# Designing an antibody against a DUF3572 domain-containing protein

The target is a DUF3572 domain-containing protein from Paracoccaceae, possibly one domain of it: MAAAGRNSPTDFAEALALKALEFLSRRGDLLNVFLGSTGMSADDLRARLSDPEVLAAAMDFLMLDDRWVVDFATEAGINPEKILAVRRQLPGGDLPHWT

The starting antibody has a heavy chain (H:) and a light chain (L:), each numbered sequentially: VH: QVQLQQSDAELVKPGASVKISCKASGYLFTIYDMHWAKQKPEQGLEWIGYINPATGSTKYNEKFKGKATLTADKSSSTAYMQLNSLTSEDSAVYFCKRSPRDHWGQGTTLTVSS VL: DIQMTQSPASLSVSVGETVTITCRASENINDRLAWYQQKQGKSPQLLVYAASKRADGVPSRFSGSGSGTQYSLKINSLQSEDFGSYYCQHGNSWPVTFGGGTRLEIK

Modelled complex:
Amino acid sequence: MAAAGRNSPTDFAEALALKALEFLSRRGDLLNVFLGSTGMSADDLRARLSDPEVLAAAMDFLMLDDRWVVDFATEAGINPEKILAVRRQLPGGDLPHWT
Amino acid sequence: QVQLQQSDAELVKPGASVKISCKASGYLFTIYDMHWAKQKPEQGLEWIGYINPATGSTKYNEKFKGKATLTADKSSSTAYMQLNSLTSEDSAVYFCKRSPRDHWGQGTTLTVSS
Amino acid sequence: DIQMTQSPASLSVSVGETVTITCRASENINDRLAWYQQKQGKSPQLLVYAASKRADGVPSRFSGSGSGTQYSLKINSLQSEDFGSYYCQHGNSWPVTFGGGTRLEIK
């Protein structure tokens, strides 16, 4: 795949965030809640799957529940301790994470 | 249920050091950064810094460099803040706070008496 | 550091009144502003983030507004449980900083 040649931390973060969207889509009404929180329709989301702002929003939504974070990291085969580092590679990641 | 339990109030003399603890439960301690904040009576809050419990990496507000030292113990799920060279200006309530989301410790009152 | 100037410092009002608290930032903070409520002897609790988004469980009588350097928290139809202190806080850059607070007291 063309993505197999990507080596930047940003590229990894975007790929992982896309997997997070897939994770959310398979769990009850979570995708619908996410769409509602962003004001997007499902069609909007499909058109913007490569948009780093949308991918950052998906990671922010995932982080609303500690159990989702752990389950996602397990499914994705990454250490859950890395989730914050991944988020920091996406738009808004340089902003204070106080709130 | 995320809980952050802080150590008891402290009464200390100027020039001493104190170590305030923040024990976390209800989540995997190493996943999220732990922040610390200071609140003097009837005043606003000041951000002190944060620690990544997984790596020990820290970030400090410049105002608190040299005053505060943040550490974490993974085995006990406890974050610590040491305050050095205490003066009356250090008398305050100190909070730990997890990021993200709004999870706060109950606060630890420090009184530095002359 | 970004300075947050909050006004008024205190306010004495009756239940049922509408209250507006303001916060001015020394530079543009791009809607990265939060409001906290703190009851005496308790930790702060988030009311509003991103200037205008209510945190989960916050009554609709609380609303945030503003942009750029000027922000407000409005409390419609004040209830007895709303008395306490209120703080604004910017999240635009490190260090995050807080307003000096507004003590809301019953008249």
């Amino acid at each position: 795949m063309a993505a197999a040649g990507r080596n930047s931390p940003t590229d990894f973060a975007e790929a992982l965030a896309l997997k997070a969207l897939e994770f959310l889509s398979r769990r009850g009404d979570l995708l619908n809640v996410f769409l509602g929180s962003t004001g997007m329709s499902a069609d909007d989301l499909r058109a913007r799957l490569s948009d780093p702002e949308v991918l950052a929003a998906a990671m922010d939504f995932l982080m609303l529940d500690d159990r989702w974070v752990v389950d996602f990291a397990t499914e994705a085969g990454i250490n859950p301790e890395k989730i914050l580092a991944v988020r920091r590679q996406l738009p808004g990641g340089d902003l204070p994470h106080w709130t | 249920q995320v809980q952050l339990q802080q150590s008891d109030a402290e009464l200390v003399k100027p020039g001493a050091s104190v170590k305030i603890s923040c024990k976390a439960s209800g989540y995997l301690f190493t996943i999220y950064d732990m922040h610390w904040a200071k609140q003097k009576p009837e005043q606003g809050l000041e951000w002190i810094g944060y620690i990544n419990p997984a790596t020990g990496s820290t970030k400090y507000n410049e105002k608190f460099k040299g005053k505060a030292t943040l550490t974490a113990d993974k085995s006990s799920s406890t974050a610590y803040m040491q305050l050095n060279s205490l003066t009356s200006e250090d008398s305050a309530v100190y909070f730990c706070k997890r990021s993200p989301r709004d999870h706060w410790g109950q606060g630890t009152t420090l009184t530095v008496s002359s | 550091d970004i300075q947050m100037t909050q006004s008024p410092a205190s306010l004495s009002v009756s239940v049922g009144e509408t209250v507006t608290i303001t916060c001015r930032a020394s530079e543009n903070i791009n809607d990265r502003l939060a409001w906290y409520q703190q009851k005496q002897g308790k930790s702060p609790q988030l009311l509003v983030y991103a200037a205008s988004k209510r945190a989960d469980g916050v009554p609709s009588r609380f609303s945030g507004s503003g942009s750029g350097t000027q922000y407000s928290l409005k409390i419609n139809s004040l209830q007895s449980e709303d008395f306490g202190s209120y703080y604004c806080q910017h999240g635009n850059s490190w260090p995050v900083t807080f307003g000096g607070g507004t003590r809301l007291e019953i008249k």

All structures here are computed, and every effect on binding comes from a structure prediction model's assessment of the interface, not from a measurement.

## Step 1: H:H35I

What happens if His35, in the first heavy-chain CDR, becomes isoleucine? The baseline here is the starting antibody.

Prediction: H:H35I is predicted to weaken binding greatly, so the baseline stays. H:His35 lies against target His97 and Trp98. With isoleucine the model finds no binding pose it trusts, so there are no new contacts to read. A likely reason is that isoleucine lacks the aromatic, polar ring that histidine offers these two residues.

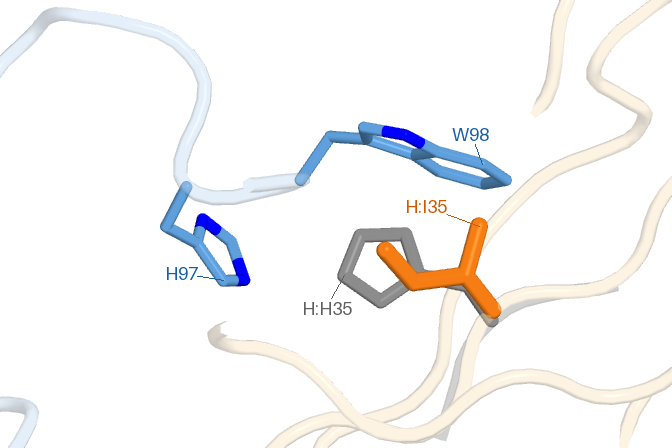
H:H35I laid onto the earlier design's pose, with the old side chain in gray, the new one in orange and target His97 and Trp98 in blue. The close-ups each come from a single predicted structure, whose polar contacts are dashed; the text goes by what most predictions agree on, which may be fewer bonds.

## Step 2: H:Y50F and L:R32Y

Can two swaps be made together: Tyr50 to phenylalanine in the second heavy-chain CDR, and Arg32 to tyrosine in the first light-chain CDR?

Prediction: the pair falls far behind the baseline, which is kept. H:Tyr50 touches target His97, and L:Arg32 touches target Leu95. The first swap removes a hydroxyl and the second a positive charge, but the model gives no trustworthy pose for the pair. The contacts don't explain the size of the drop, and the two swaps can't be separated.

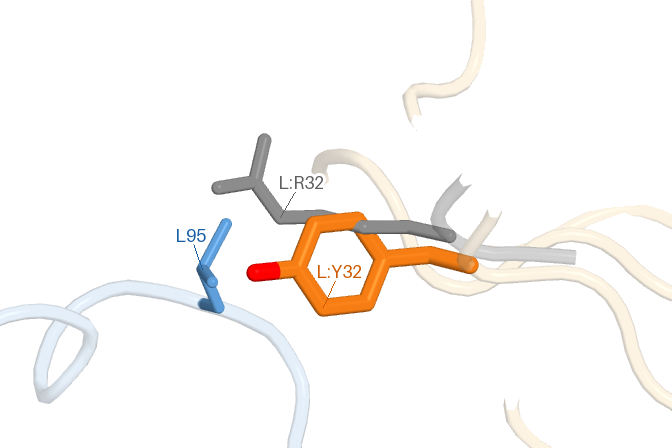
L:R32Y beside target Leu95.

## Step 3: H:T30D

What does a negative charge do at Thr30, in the first heavy-chain CDR?

Prediction: predicted affinity falls sharply, and the baseline is unchanged. H:Thr30 hydrogen-bonds to target Glu81 and rests against it. Aspartate leaves the model without a reliable pose. The probable problem is charge: aspartate would bring a second negative group towards Glu81.

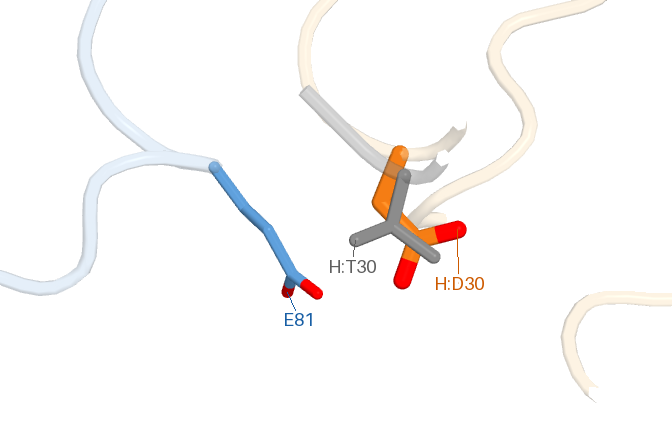
H:T30D beside target Glu81.

## Step 4: H:P100Y

Pro100 sits in the third heavy-chain CDR. What if it becomes tyrosine?

Prediction: H:P100Y is predicted to bind far better, and it becomes the new baseline. H:Pro100 touches only target Met63. H:Tyr100 keeps that contact, adds His97 and Asp60, hydrogen-bonds to Asp60, and pairs backbone to backbone with His97. H:Tyr27 and H:Leu28 also gain contacts, while H:Tyr32 and H:Asp33 lose some. The likely advantage is a large aromatic side chain that also carries a polar hydroxyl.

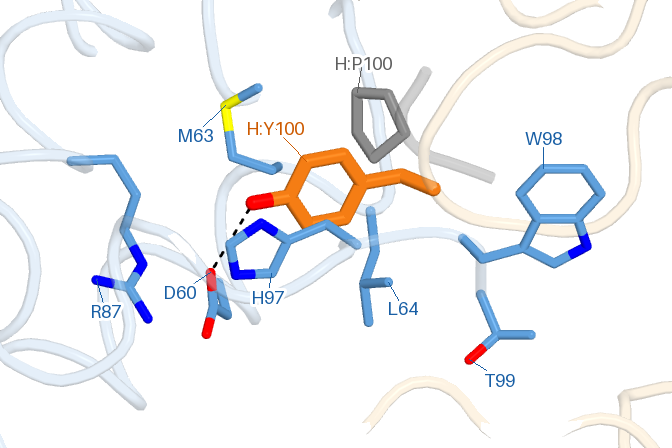
H:P100Y among target Asp60, Met63, Leu64, Arg87, His97, Trp98 and Thr99.

## Step 5: L:G91E and L:S93K

In the third light-chain CDR, can Gly91 become glutamate while Ser93 becomes lysine?

Prediction: the double swap outperforms the baseline in silico and replaces it. L:Gly91 hardly meets the target. L:Glu91 lies against Pro96, Trp98 and Thr99, and hydrogen-bonds to Thr99 and to the backbones of Trp98 and Thr99. L:Lys93, like the serine before it, has only marginal contact with Pro96. The new contacts point to glutamate, which has a polar side chain where glycine has none, but the swaps were never tested apart. H:Tyr50 also gains a hydrogen bond to Arg88.

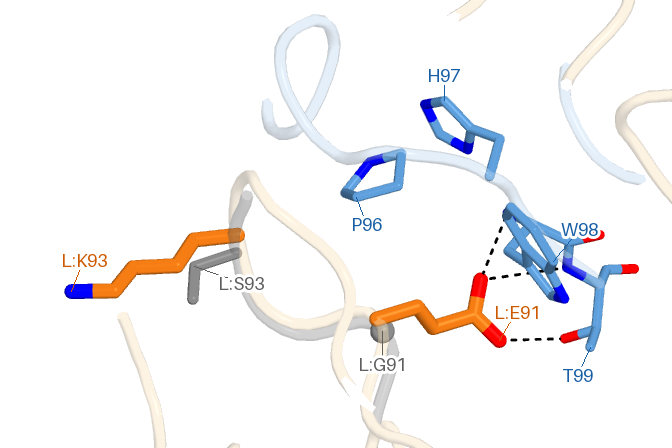
L:G91E and L:S93K near target Pro96, His97, Trp98 and Thr99.

## Step 6: H:I31V and H:D33E

Two conservative swaps in the first heavy-chain CDR: does trimming Ile31 to valine while lengthening Asp33 to glutamate change anything?

Prediction: the pair comes out about level, so the baseline stays. H:Val31 gives up Asp66 but touches Met63, and keeps Val69 and Pro80. H:Glu33 gains a salt bridge with Arg88 and firmer contact with Leu84. Against that, H:Thr30 loses its hydrogen bond to Glu81, and L:Arg32 and L:Glu91 each lose a contact. These gains and losses may simply offset each other.

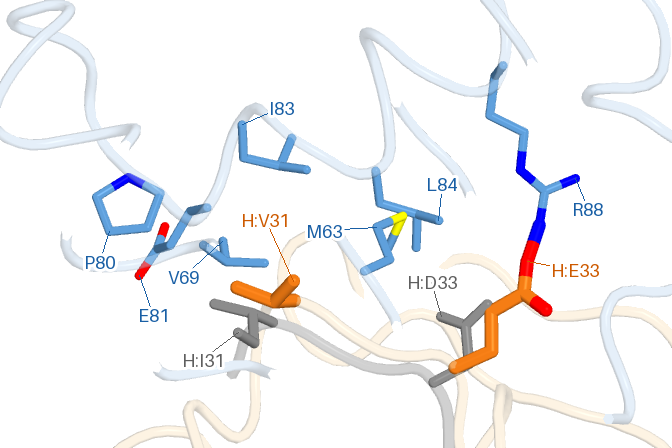
H:I31V and H:D33E near target Met63, Val69, Pro80, Glu81, Ile83, Leu84 and Arg88.

## Step 7: H:S99T and H:Y100R

In the third heavy-chain CDR, what if Ser99 becomes threonine and Tyr100 becomes arginine?

Prediction: together they are predicted to weaken binding greatly, and the baseline holds. H:Arg100 forms a salt bridge with target Asp60 and still touches Met63 and His97, but it also sits close to Arg87, another positive charge. H:Thr99 gains a hydrogen bond to the backbone of His97. Contacts from H:Tyr27, H:Arg101 and L:Lys53 disappear. Repulsion from Arg87 may contribute, though the pair doesn't show which swap does the harm.

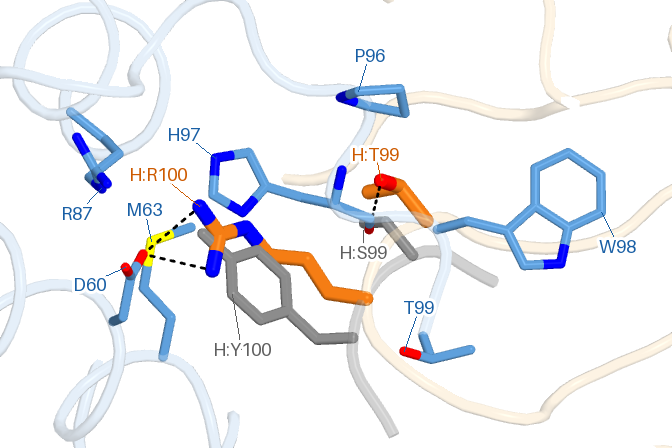
H:S99T and H:Y100R near target Asp60, Met63, Arg87, Pro96, His97, Trp98 and Thr99.

## Step 8: H:I31V and L:W94Y

Does valine at H:Ile31 combine with tyrosine at L:Trp94, in the third light-chain CDR?

Prediction: predicted affinity barely moves, and the baseline is retained. H:Val31 again exchanges Asp66 for Met63 while holding Val69 and Pro80. L:Trp94 hydrogen-bonds to the backbone of Asp94; L:Tyr94 loses that bond but still lies against Leu95 and Pro96. Both replacements keep the general character of the original, greasy in one case and aromatic in the other, which may be why little changes.

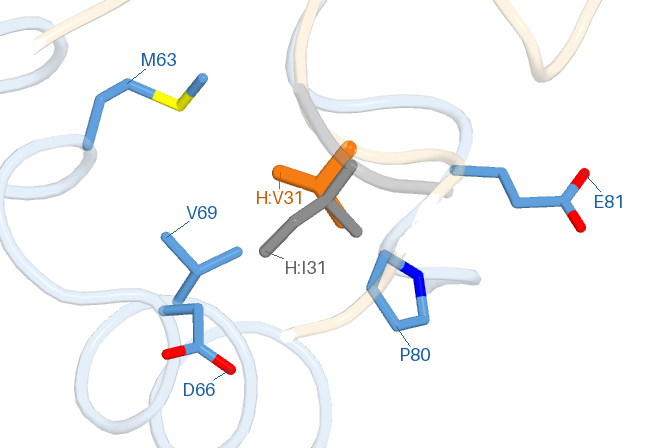
H:I31V near target Met63, Asp66, Val69, Pro80 and Glu81.

## Step 9: H:I31V

And valine at H:31 by itself?

Prediction: it comes out level with the baseline, which stays. H:Val31 touches Met63 and Pro80, giving up Asp66 and Val69. Losing one methylene group seems to matter little here, presumably because the side chain remains compact and nonpolar.

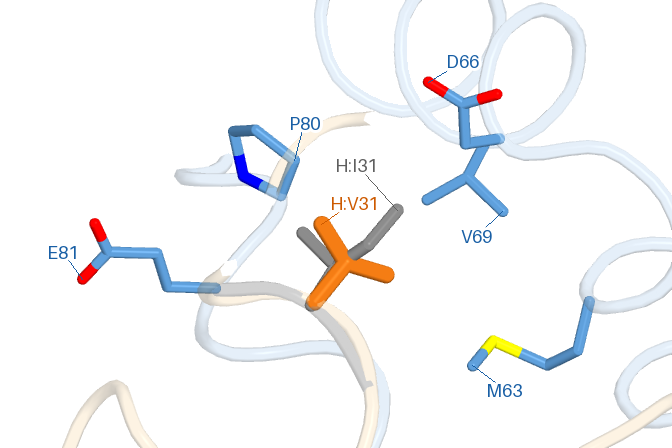
H:I31V on its own, near target Met63, Asp66, Val69, Pro80 and Glu81.

## Step 10: H:L28T

Leu28 opens onto the target from the first heavy-chain CDR. Can it become the smaller, more polar threonine?

Prediction: binding is expected to be about the same, so the baseline remains. H:Leu28 touches Val70 and Pro80, and its backbone hydrogen-bonds to Asp66. H:Thr28 loses the two side-chain contacts but keeps the backbone bond, which may be the more useful part. H:Ile31 and H:Tyr50 each lose a contact too, at no clear predicted cost.

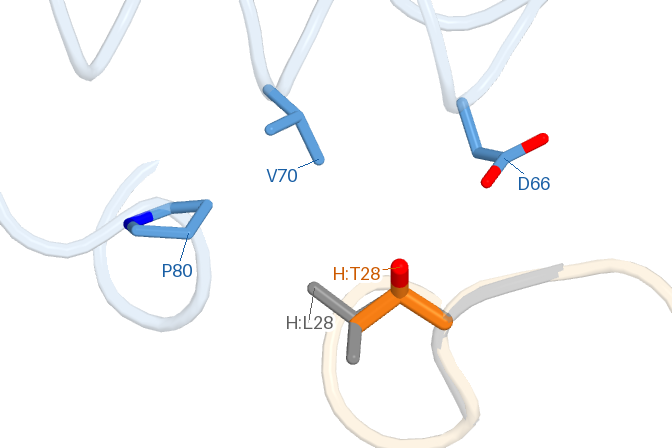
H:L28T near target Asp66, Val70 and Pro80.

## Step 11: L:R32E

What if the positive charge at L:Arg32 is reversed to glutamate?

Prediction: L:R32E underperforms the baseline in silico, and the baseline is kept. L:Arg32 rests against target Leu95, while L:Glu32 holds no lasting contact with the target. L:Glu91 also loses its contact with Thr99. The contacts don't fully explain the drop, since the pair in step 6 lost the same Leu95 contact without a predicted penalty.

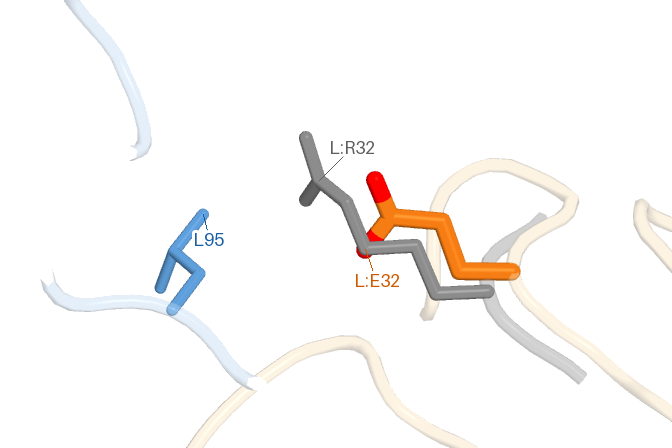
L:R32E beside target Leu95.

## Step 12: H:Y32E

Tyr32 is in the first heavy-chain CDR. Can glutamate take its place?

Prediction: this swap is predicted to bind far worse, leaving the baseline as it was. H:Tyr32 lies against target Met63 and Asp66 and hydrogen-bonds to the backbone of both. H:Glu32 loses all of this and places its negative charge near that of Asp66. H:Arg98 gains a salt bridge with Asp66 and H:Tyr100 gains bonds to His97 and Trp98, but these don't rescue the prediction. Charge repulsion is the likely cause.

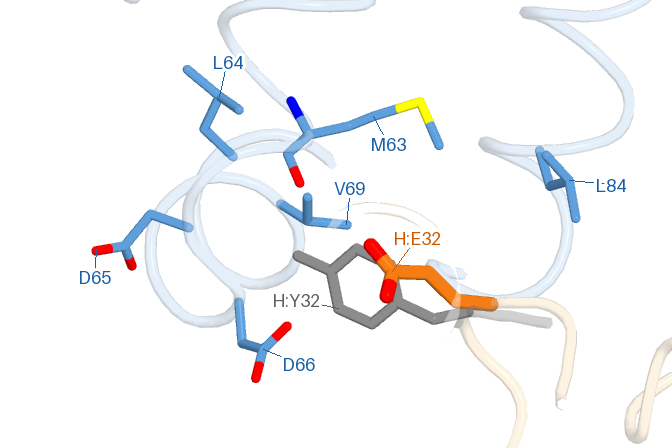
H:Y32E near target Met63, Leu64, Asp65, Asp66, Val69 and Leu84.

## Step 13: H:N52V and L:W94Y

Does L:W94Y fare differently beside H:N52V, a polar-to-greasy swap in the second heavy-chain CDR?

Prediction: no real change is predicted, so the baseline stands. H:Asn52 only grazes target Leu84, and H:Val52 only grazes Arg88. L:Tyr94 keeps Pro96 but gives up Leu95 and the bond to the backbone of Asp94. A position with so little contact probably has little influence.

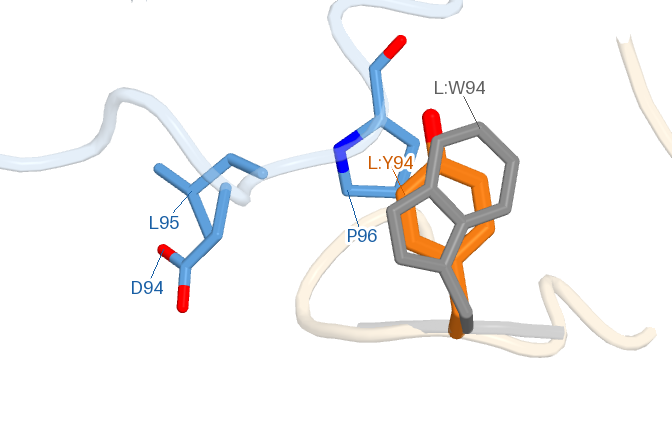
L:W94Y near target Asp94, Leu95 and Pro96.

## Step 14: H:I31Y

Valine made H:31 smaller. What about a much larger tyrosine?

Prediction: predicted affinity falls steeply, and the baseline is unchanged. H:Tyr31 actually touches more of the target, adding Val70 and Glu81 to Asp66, Val69 and Pro80. Yet H:Tyr27, H:Leu28 and H:Tyr50 each lose a contact. The ring may be too bulky for this spot and disturb its neighbors.

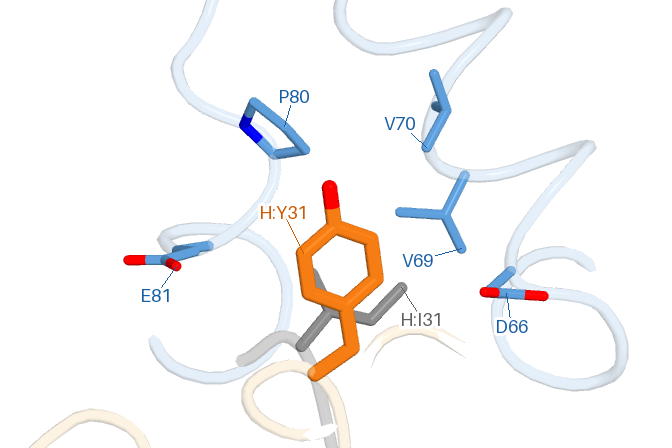
H:I31Y near target Asp66, Val69, Val70, Pro80 and Glu81.

## Step 15: H:Y100P

Does H:Tyr100 still matter now that the light chain has changed? This swap puts proline back.

Prediction: H:Y100P is predicted to weaken binding, so the baseline keeps its tyrosine. H:Pro100 touches Leu64 but loses Asp60, Met63 and His97, along with the hydrogen bonds to Asp60 and His97. H:Ser99 picks up contacts with Trp98, which don't make up the difference. Proline has neither the aromatic ring nor the hydroxyl, in line with step 4.

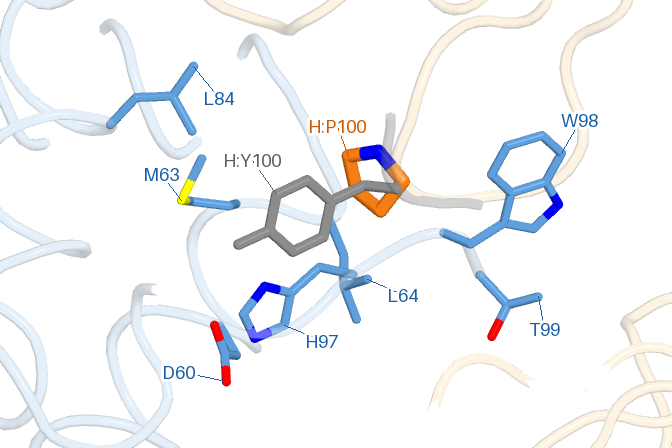
H:Y100P near target Asp60, Met63, Leu64, Leu84, His97, Trp98 and Thr99.

## Step 16: H:D33E and L:W94Y

Can H:Asp33 be lengthened to glutamate while L:Trp94 becomes tyrosine?

Prediction: the pair lands roughly even with the baseline, which is not replaced. H:Glu33 touches Leu84 more firmly, but this time forms no salt bridge with Arg88. L:Tyr94 keeps Leu95 and Pro96 without the bond to the backbone of Asp94. H:Thr30, H:Ala54 and L:Arg32 lose contacts. Each swap preserves the charge or aromaticity of the original, which may account for the small effect.

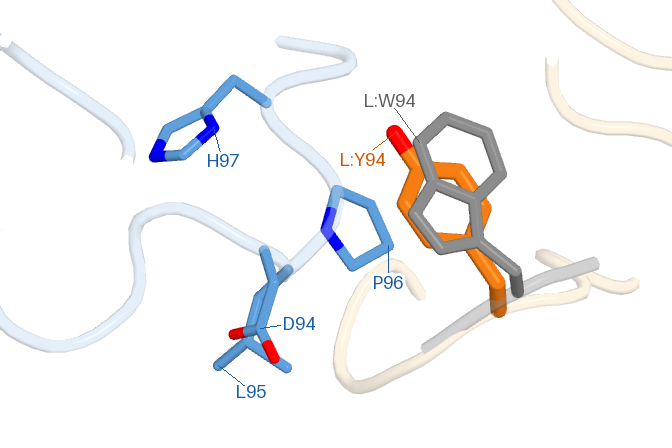
L:W94Y near target Asp94, Leu95, Pro96 and His97.

## The overall best design

The overall best is the baseline set in step 5, carrying H:P100Y, L:G91E and L:S93K. It is predicted to bind far better than the starting antibody: VH: QVQLQQSDAELVKPGASVKISCKASGYLFTIYDMHWAKQKPEQGLEWIGYINPATGSTKYNEKFKGKATLTADKSSSTAYMQLNSLTSEDSAVYFCKRSYRDHWGQGTTLTVSS VL: DIQMTQSPASLSVSVGETVTITCRASENINDRLAWYQQKQGKSPQLLVYAASKRADGVPSRFSGSGSGTQYSLKINSLQSEDFGSYYCQHENKWPVTFGGGTRLEIK

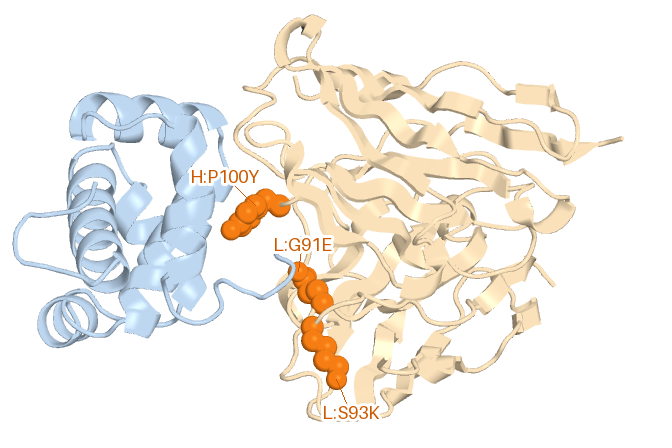
The whole complex, with the target in pale blue, the antibody in pale orange and the side chains that differ from the start as orange spheres.

## What this target wants from a binder

The predictions favor tyrosine at H:100, where it meets Asp60, Met63 and His97. Proline does worse there in both directions of the swap, and arginine fails alongside H:S99T. They also favor glutamate at L:91, facing Pro96, Trp98 and Thr99, though it was only tested together with L:S93K.

In the first heavy-chain CDR, keep tyrosine at H:32, histidine at H:35 and threonine at H:30. H:31 wants a compact, greasy side chain: isoleucine and valine are about equal, and tyrosine is too much. H:28 accepts leucine or threonine. H:33, H:52 and L:94 appear tolerant, but their swaps were tested only in pairs. At L:32, arginine is favored over glutamate, for reasons that remain unclear.

Above all, match charge to place. Avoid acidic side chains at H:30 and H:32, which face Glu81 and Asp66. An acid is not ruled out everywhere, as L:91 and H:33 show. Nor is a longer contact list enough: H:I31Y touches more of the target and is still predicted to bind far worse.